# Nanobody design against an Actinocatenispora SPOR domain-containing protein

Target sequence: MTVVRGWWNGQDDPVRRQQVVIHERSGRWRVDHLGPRESYEYVSCADPRQADAEAARFLARGTGWRPLT

Starting nanobody, numbered sequentially along the chain: QVQLVEYGGGSVQAGGYLRLSCVASGSTDPILSYGWYRQAPGKERELVASITLFGITSYADSVKGRFTISRDNAKNTVYLQMNSLKPEDTAVYYCAALDLSDNPQRYWGQGTQVTVSS

Co-folded model of the target and the binder:
């Protein structure tokens, strides 16, 4: 897995901490959301444009996003 | 497929310290997140601390400032340094890992007992 881009919301409280990361491996794209209380979702994407769109949807669930990379 | 084994549990007096470790094996994909959970008798399991692949940590309010989570990706190991232990920290501590595979799953260890006497 290669990290393309990532964000976290700056919260160190497990109830509120969120992280969104776009991954690429062998031409396959994926967006992972690690949310409150270690909740987890991911979306497989066909290309980087779809990955950007899916990441934006996860980012809309929170505020205060800071880049990981 | 991922197996987790916890080490370092035991008995200690209040004000003491312990260091837990958890070794992950059986996966070729990275671990996205490790978590330490604990469960005391008659209580629900609670998240104590977590650390992501990117080093982002979180701590329950009850342990913040006393416990430190860390990970060594080369050894597939996560640690919990527990300082200034209190009787209310007495619980079975479980390691959990969320893999970063094409079909991600959360795996759990068998748990290690931590007992803090006053």
């Amino acid at each position: 897995m290669t990290v393309v881009r990532g964000w976290w919301n700056g919260q160190d409280d497990p109830v509120r901490r969120q992280q969104v990361v776009i991954h690429e491996r062998s031409g396959r794209w994926r967006v992972d959301h690690l949310g409150p209380r270690e909740s987890y979702e991911y979306v497989s994407c066909a290309d980087p444009r779809q990955a950007d769109a899916e990441a934006a949807r996860f980012l809309a669930r929170g505020t205060g996003w800071r880049p990981l990379t | 497929q991922v197996q987790l084994v916890e080490y370092g549990g035991g008995s200690v007096q209040a004000g003491g310290y312990l260091r837990l470790s958890c070794v992950a094996s059986g996966s070729t994909d990275p671990i996205l997140s490790y978590g330490w959970y604990r469960q005391a008798p008659g209580k629900e399991r609670e998240l104590v601390a977590s650390i992501t692949l990117f080093g982002i940590t979180s701590y329950a309010d009850s342990v913040k400032g006393r416990f430190t989570i860390s990970r060594d990706n080369a050894k597939n190991t996560v640690y919990l340094q527990m300082n200034s232990l209190k009787p209310e920290d007495t619980a079975v501590y479980y390691c959990a890992a969320l893999d970063l595979s094409d079909n991600p799953q959360r795996y759990w260890g068998q748990g290690t007992q931590v007992t803090v006497s006053s």

All structures and changes in binding described here were computed rather than measured.

## Round 1: Q105R+R106Y

When Q105R+R106Y was introduced into the starting design, predicted binding declined sharply. In CDR3, Q105 had made no lasting contact, while R106 had formed a salt bridge with target E38 and a hydrogen bond to its backbone. The variant could not be placed reliably, so neither edit could be singled out, and both were dropped.

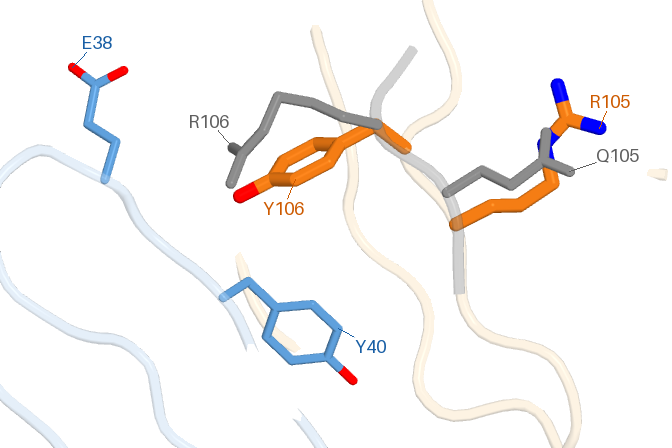
Q105R+R106Y near target E38 and Y40, with old side chains gray, new ones orange and target residues blue. Throughout, dashed lines are the polar contacts of just the one model drawn; the description keeps to bonds found in a majority of the models.

## Round 2: I56V+S58I

With the starting design as the baseline, I56V+S58I raised predicted affinity. In CDR2, V56 still rested against target W8 and R17 but no longer reached L68. S58 had packed only against target P14, whereas I58 also covered D12 and R17. That added nonpolar surface may have outweighed the hydrogen bonds lost from binder S33 and S50. The pair became the current lead.

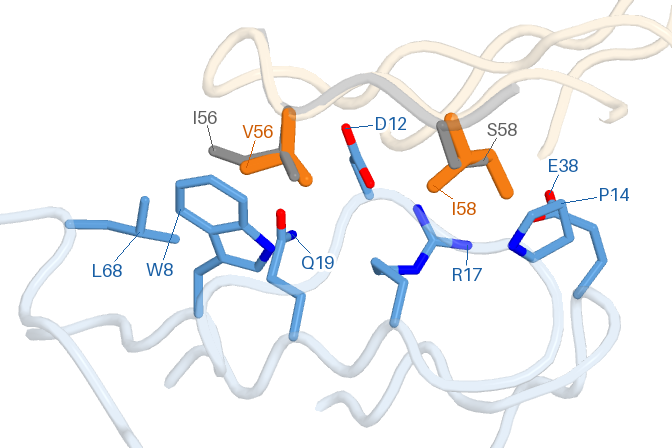
I56V+S58I beside target W8, D12, P14, R17 and L68.

## Round 3: S33E+T52L

For modelled binding, S33E+T52L was beneficial. In CDR1, S33 had only grazed the target, but E33 formed a salt bridge with target R17 and a hydrogen bond to Q19. In CDR2, T52 had bonded to target Q19, while L52 settled against W8 and L68. The pose shifted, plausibly to one that matched both charge and hydrophobic surface better. Both edits were kept.

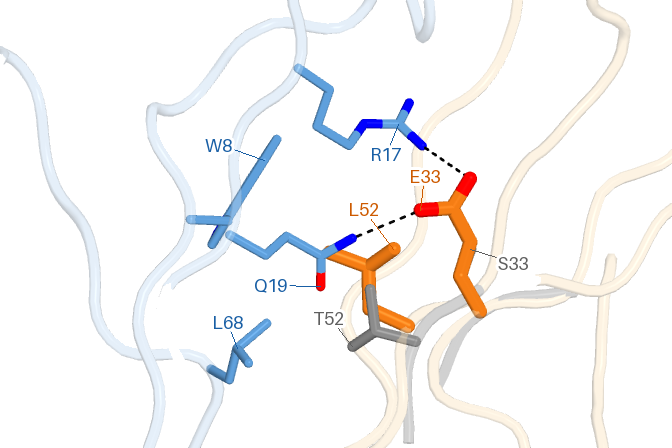
S33E+T52L near target W8, R17, Q19 and L68, with the old binder laid onto the new pose.

## Round 4: L98F+L100Y

L98F+L100Y was tried next, and binding dropped in the model. In CDR3, F98 added target Y40 to leucine's contact with L34. Y100 kept target H23 and D32 but exchanged V21 for M1 and V3. The aromatic rings reached more of the target, so the contacts did not explain the decline. Both leucines stayed.

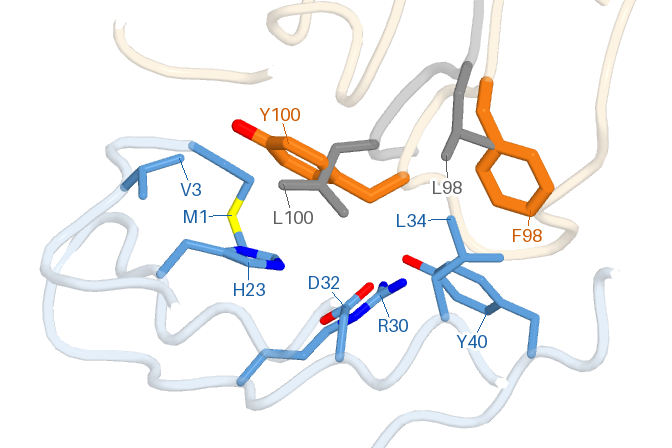
L98F+L100Y among target M1, V3, H23, D32, L34 and Y40.

## Round 5: D29S+P104E

When D29S+P104E was introduced into the current lead, predicted binding declined. Position 29 in CDR1 touched target M1 with either side chain. In CDR3, P104 had lain against target L34 and Y40, whereas E104 only brushed E38. Trading a rigid nonpolar ring for an acid near another acid was a plausible cost, though untested alone. The pair was discarded.

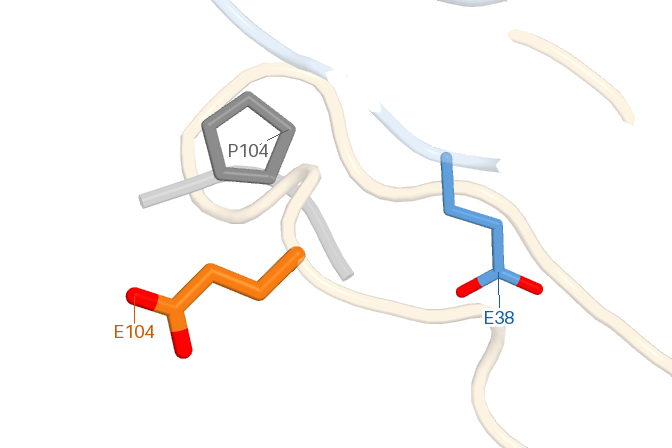
P104E near target E38, with the old binder laid onto the new pose.

## Round 6: R106I

Against the current lead, R106I lowered predicted affinity. Isoleucine still touched target E38 but could not form arginine's salt bridge. A purely nonpolar side chain was probably a poor neighbour for that carboxylate, and R106 stayed.

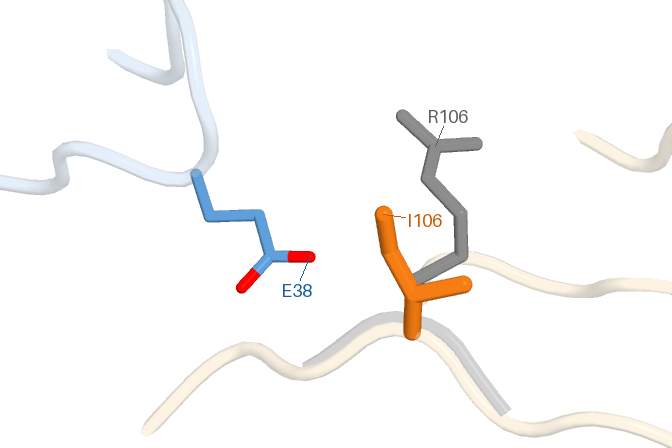
R106I beside target E38.

## Round 7: I58A+D102L

For computed binding, I58A+D102L was highly detrimental. In the current lead, I58 lay against target W8 and D12, and D102 in CDR3 formed a salt bridge with target R30. The edits removed nonpolar bulk from one site and charge from the other. No dependable pose emerged, and neither was kept.

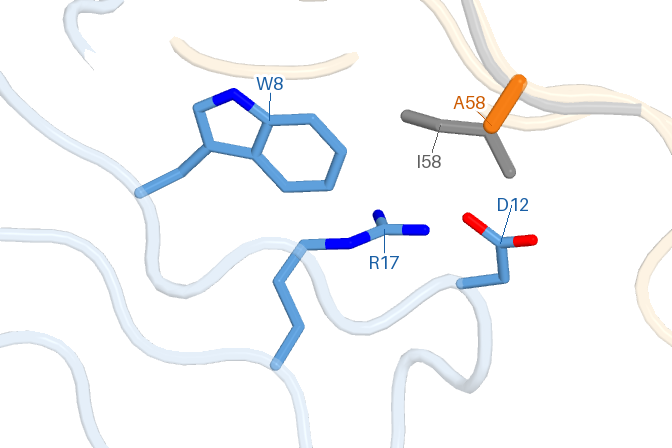
I58A near target W8, D12 and R17, with the variant laid onto the earlier design's pose.

## Round 8: S50W

S50W was tried alone, and modelled binding fell steeply. The small CDR2 serine had hydrogen-bonded to target R17, and with tryptophan the model found no convincing complex. The bulky indole probably could not fit this polar site, so S50 remained.

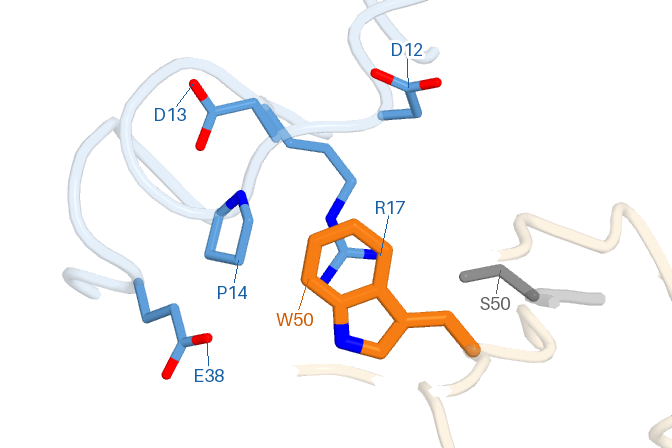
S50W among target D12, D13, P14, R17 and E38.

## Round 9: S101G

When S101G entered the current lead, predicted binding improved. The backbone hydrogen bond from this CDR3 position to target R30 survived without a side chain. Nearby, binder L98 gained target Y40, L100 moved from target H23 to L34, and D102 traded its salt bridge for a backbone hydrogen bond with target Y42. Glycine's flexibility may have let the loop settle more comfortably. It was carried forward.

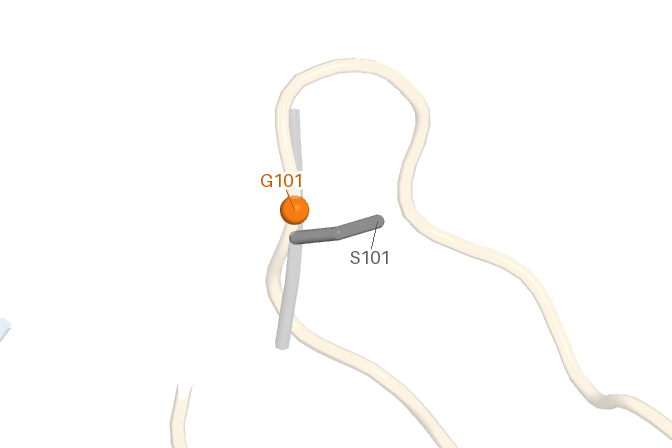
S101G, with no target residue close enough to be drawn.

## Round 10: L98H+L100V

Relative to the current lead, L98H+L100V greatly lowered predicted affinity. H98 touched target L34 and Y40 as leucine had, while V100 left L34 and made a backbone hydrogen bond with target R30. A more polar residue beside a shorter one may have weakened the hydrophobic packing of CDR3. Both were rejected.

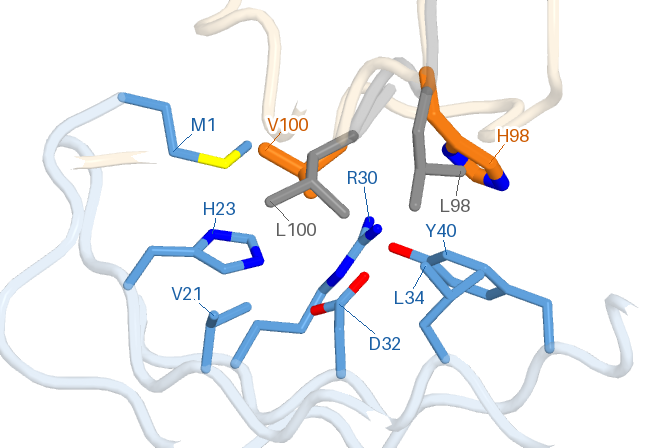
L98H+L100V near target R30, L34 and Y40.

## Round 11: E33A+I58S

For predicted binding, E33A+I58S was severely detrimental. Alanine could not reproduce E33's bonds with target R17 and Q19, and serine offered little to replace I58 against target W8 and D12. The pose became too uncertain to interpret, and either loss could have been responsible. The current lead stood.

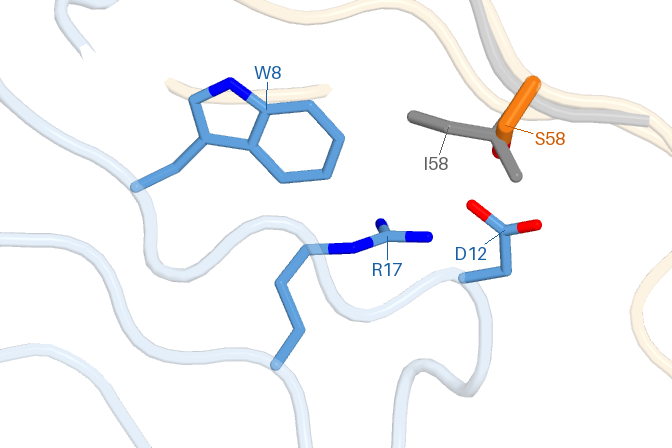
I58S near target W8, D12 and R17, with the variant laid onto the earlier design's pose.

## Round 12: S50G+L98N

With S50G+L98N, binding dropped heavily in the model. G50 lost serine's hydrogen bond to target R17 and made no lasting contact. N98 kept target L34 but lost Y40. The missing hydroxyl, the polar amide on a hydrophobic patch, or both may have been costly. Neither edit was retained.

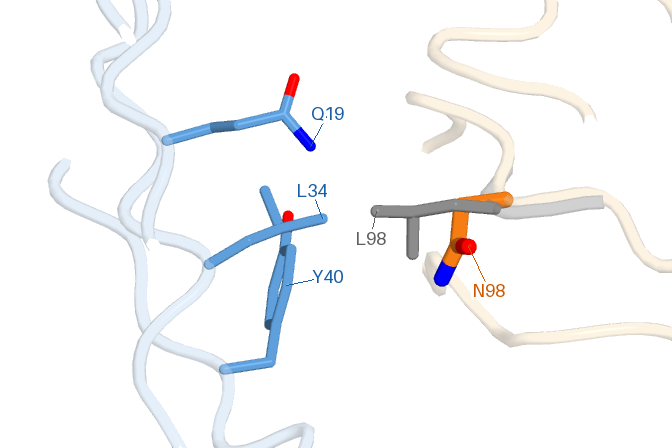
L98N near target Q19, L34 and Y40.

## Round 13: L53I+R106N

When L53I+R106N was added to the current lead, predicted binding improved. In CDR2, I53 touched target V3 just as leucine had. N106 stayed against target E38 without the salt bridge, so that bridge was dispensable here, and a polar amide may have suited the site better than isoleucine did. Elsewhere, binder P30 gained target V3 and L100 gained V21, while binder L98 lost target Y40. The contacts did not show which edit helped, and both were kept.

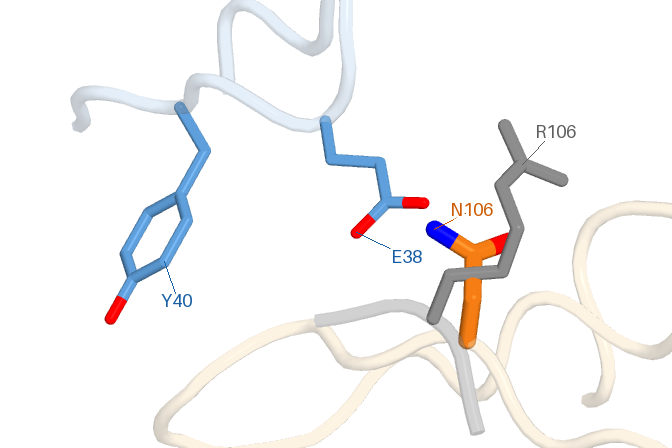
R106N near target E38 and Y40.

## Round 14: L52M+L100R

With the current lead as the baseline, L52M+L100R sharply lowered computed affinity. L52 had sat against target W8 and L68, and L100 against M1, V21 and H23. Methionine added flexibility, while arginine brought charge to a largely nonpolar patch near target R30. Without a trustworthy pose, the cause remained open, and both leucines stayed.

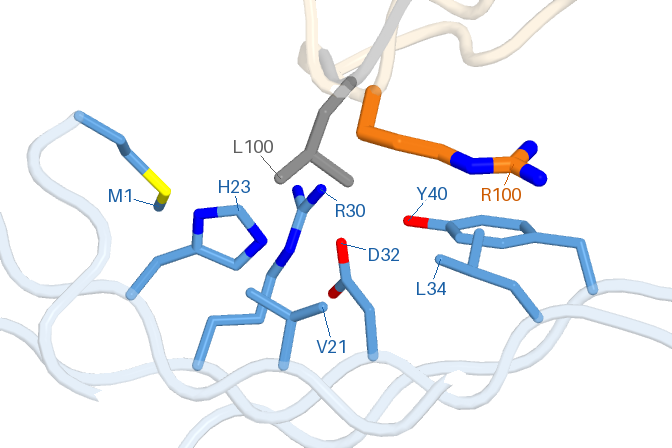
L100R near target M1, V21, H23 and R30.

## Round 15: F54L+L98I

For modelled binding, F54L+L98I was strongly detrimental. In CDR2, L54 retained phenylalanine's partners, target V3, L68 and T69. L98 had only skimmed target Q19, whereas I98 packed against L34 and Y40. These contacts did not explain so large a decline, although the smaller leucine may have filled its site less well and CDR1 lost some packing. The pair was dropped.

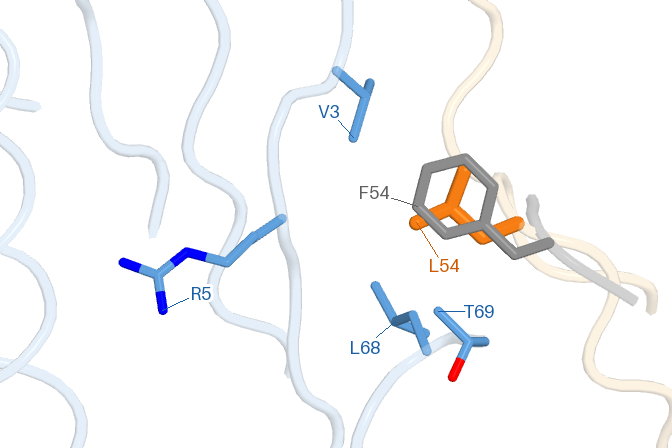
F54L beside target V3, R5, L68 and T69.

## Round 16: L32E+E33Y

L32E+E33Y was tried, and predicted binding fell markedly. In CDR1, L32 had packed against target Q19 and V21, while E33 had bonded to R17 and Q19. The edits put charge at a hydrophobic contact and removed it from a salt bridge, and no reliable complex was found. The current lead was unchanged.

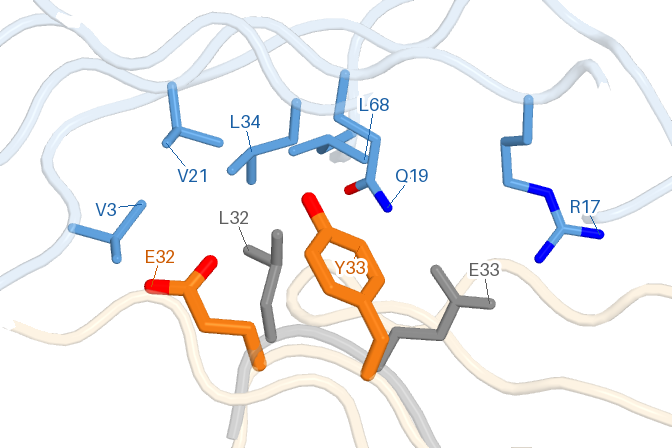
L32E+E33Y near target R17, Q19 and V21, with the variant laid onto the earlier design's pose.

## The final design

The best design came from round 13 and carried S33E+T52L+L53I+I56V+S58I+S101G+R106N. It was predicted to bind far better than the starting nanobody, with a confidently modelled interface.

Final sequence: QVQLVEYGGGSVQAGGYLRLSCVASGSTDPILEYGWYRQAPGKERELVASILIFGVTIYADSVKGRFTISRDNAKNTVYLQMNSLKPEDTAVYYCAALDLGDNPQNYWGQGTQVTVSS

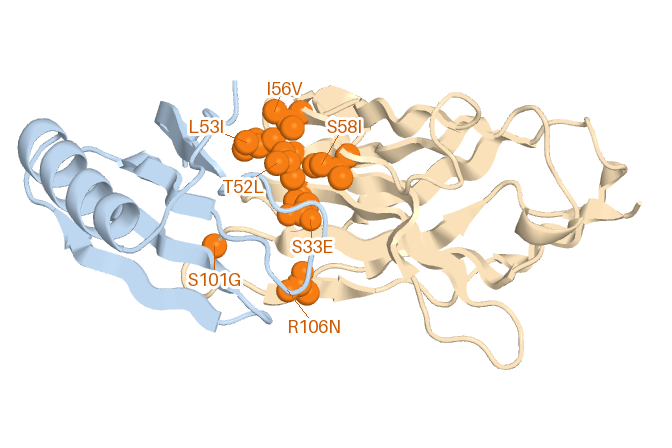
The whole final complex, with the target pale blue, the binder pale orange and side chains that differ from the start as orange spheres.

## What this target wants

The predictions favored a hydrophobic CDR2, with binder L52, V56 and I58 against target W8, I53 against V3, and F54 against V3, L68 and T69. Beside that patch, they favored an acid at binder 33 for target R17 and Q19, and a small hydrogen-bonding serine at 50 for R17. Binder L32 covered target Q19 and V21, and D29 paired with target R25.

In CDR3, they favored leucines at 98 and 100, the latter against target M1, V21 and H23, and glycine at 101, whose backbone bonded to target R30. Binder N103 and P104 engaged target Y40. Position 106, beside target E38, appeared to prefer a polar side chain but did not need a charge.

The clearest things to avoid, each predicted to hurt on its own, were tryptophan at binder 50 and isoleucine at 106. Shrinking 58 or 54, removing the acid at 33, replacing either CDR3 leucine, and adding charge at 32 or 104 were also disfavored, but only in paired edits, so their individual costs remained uncertain.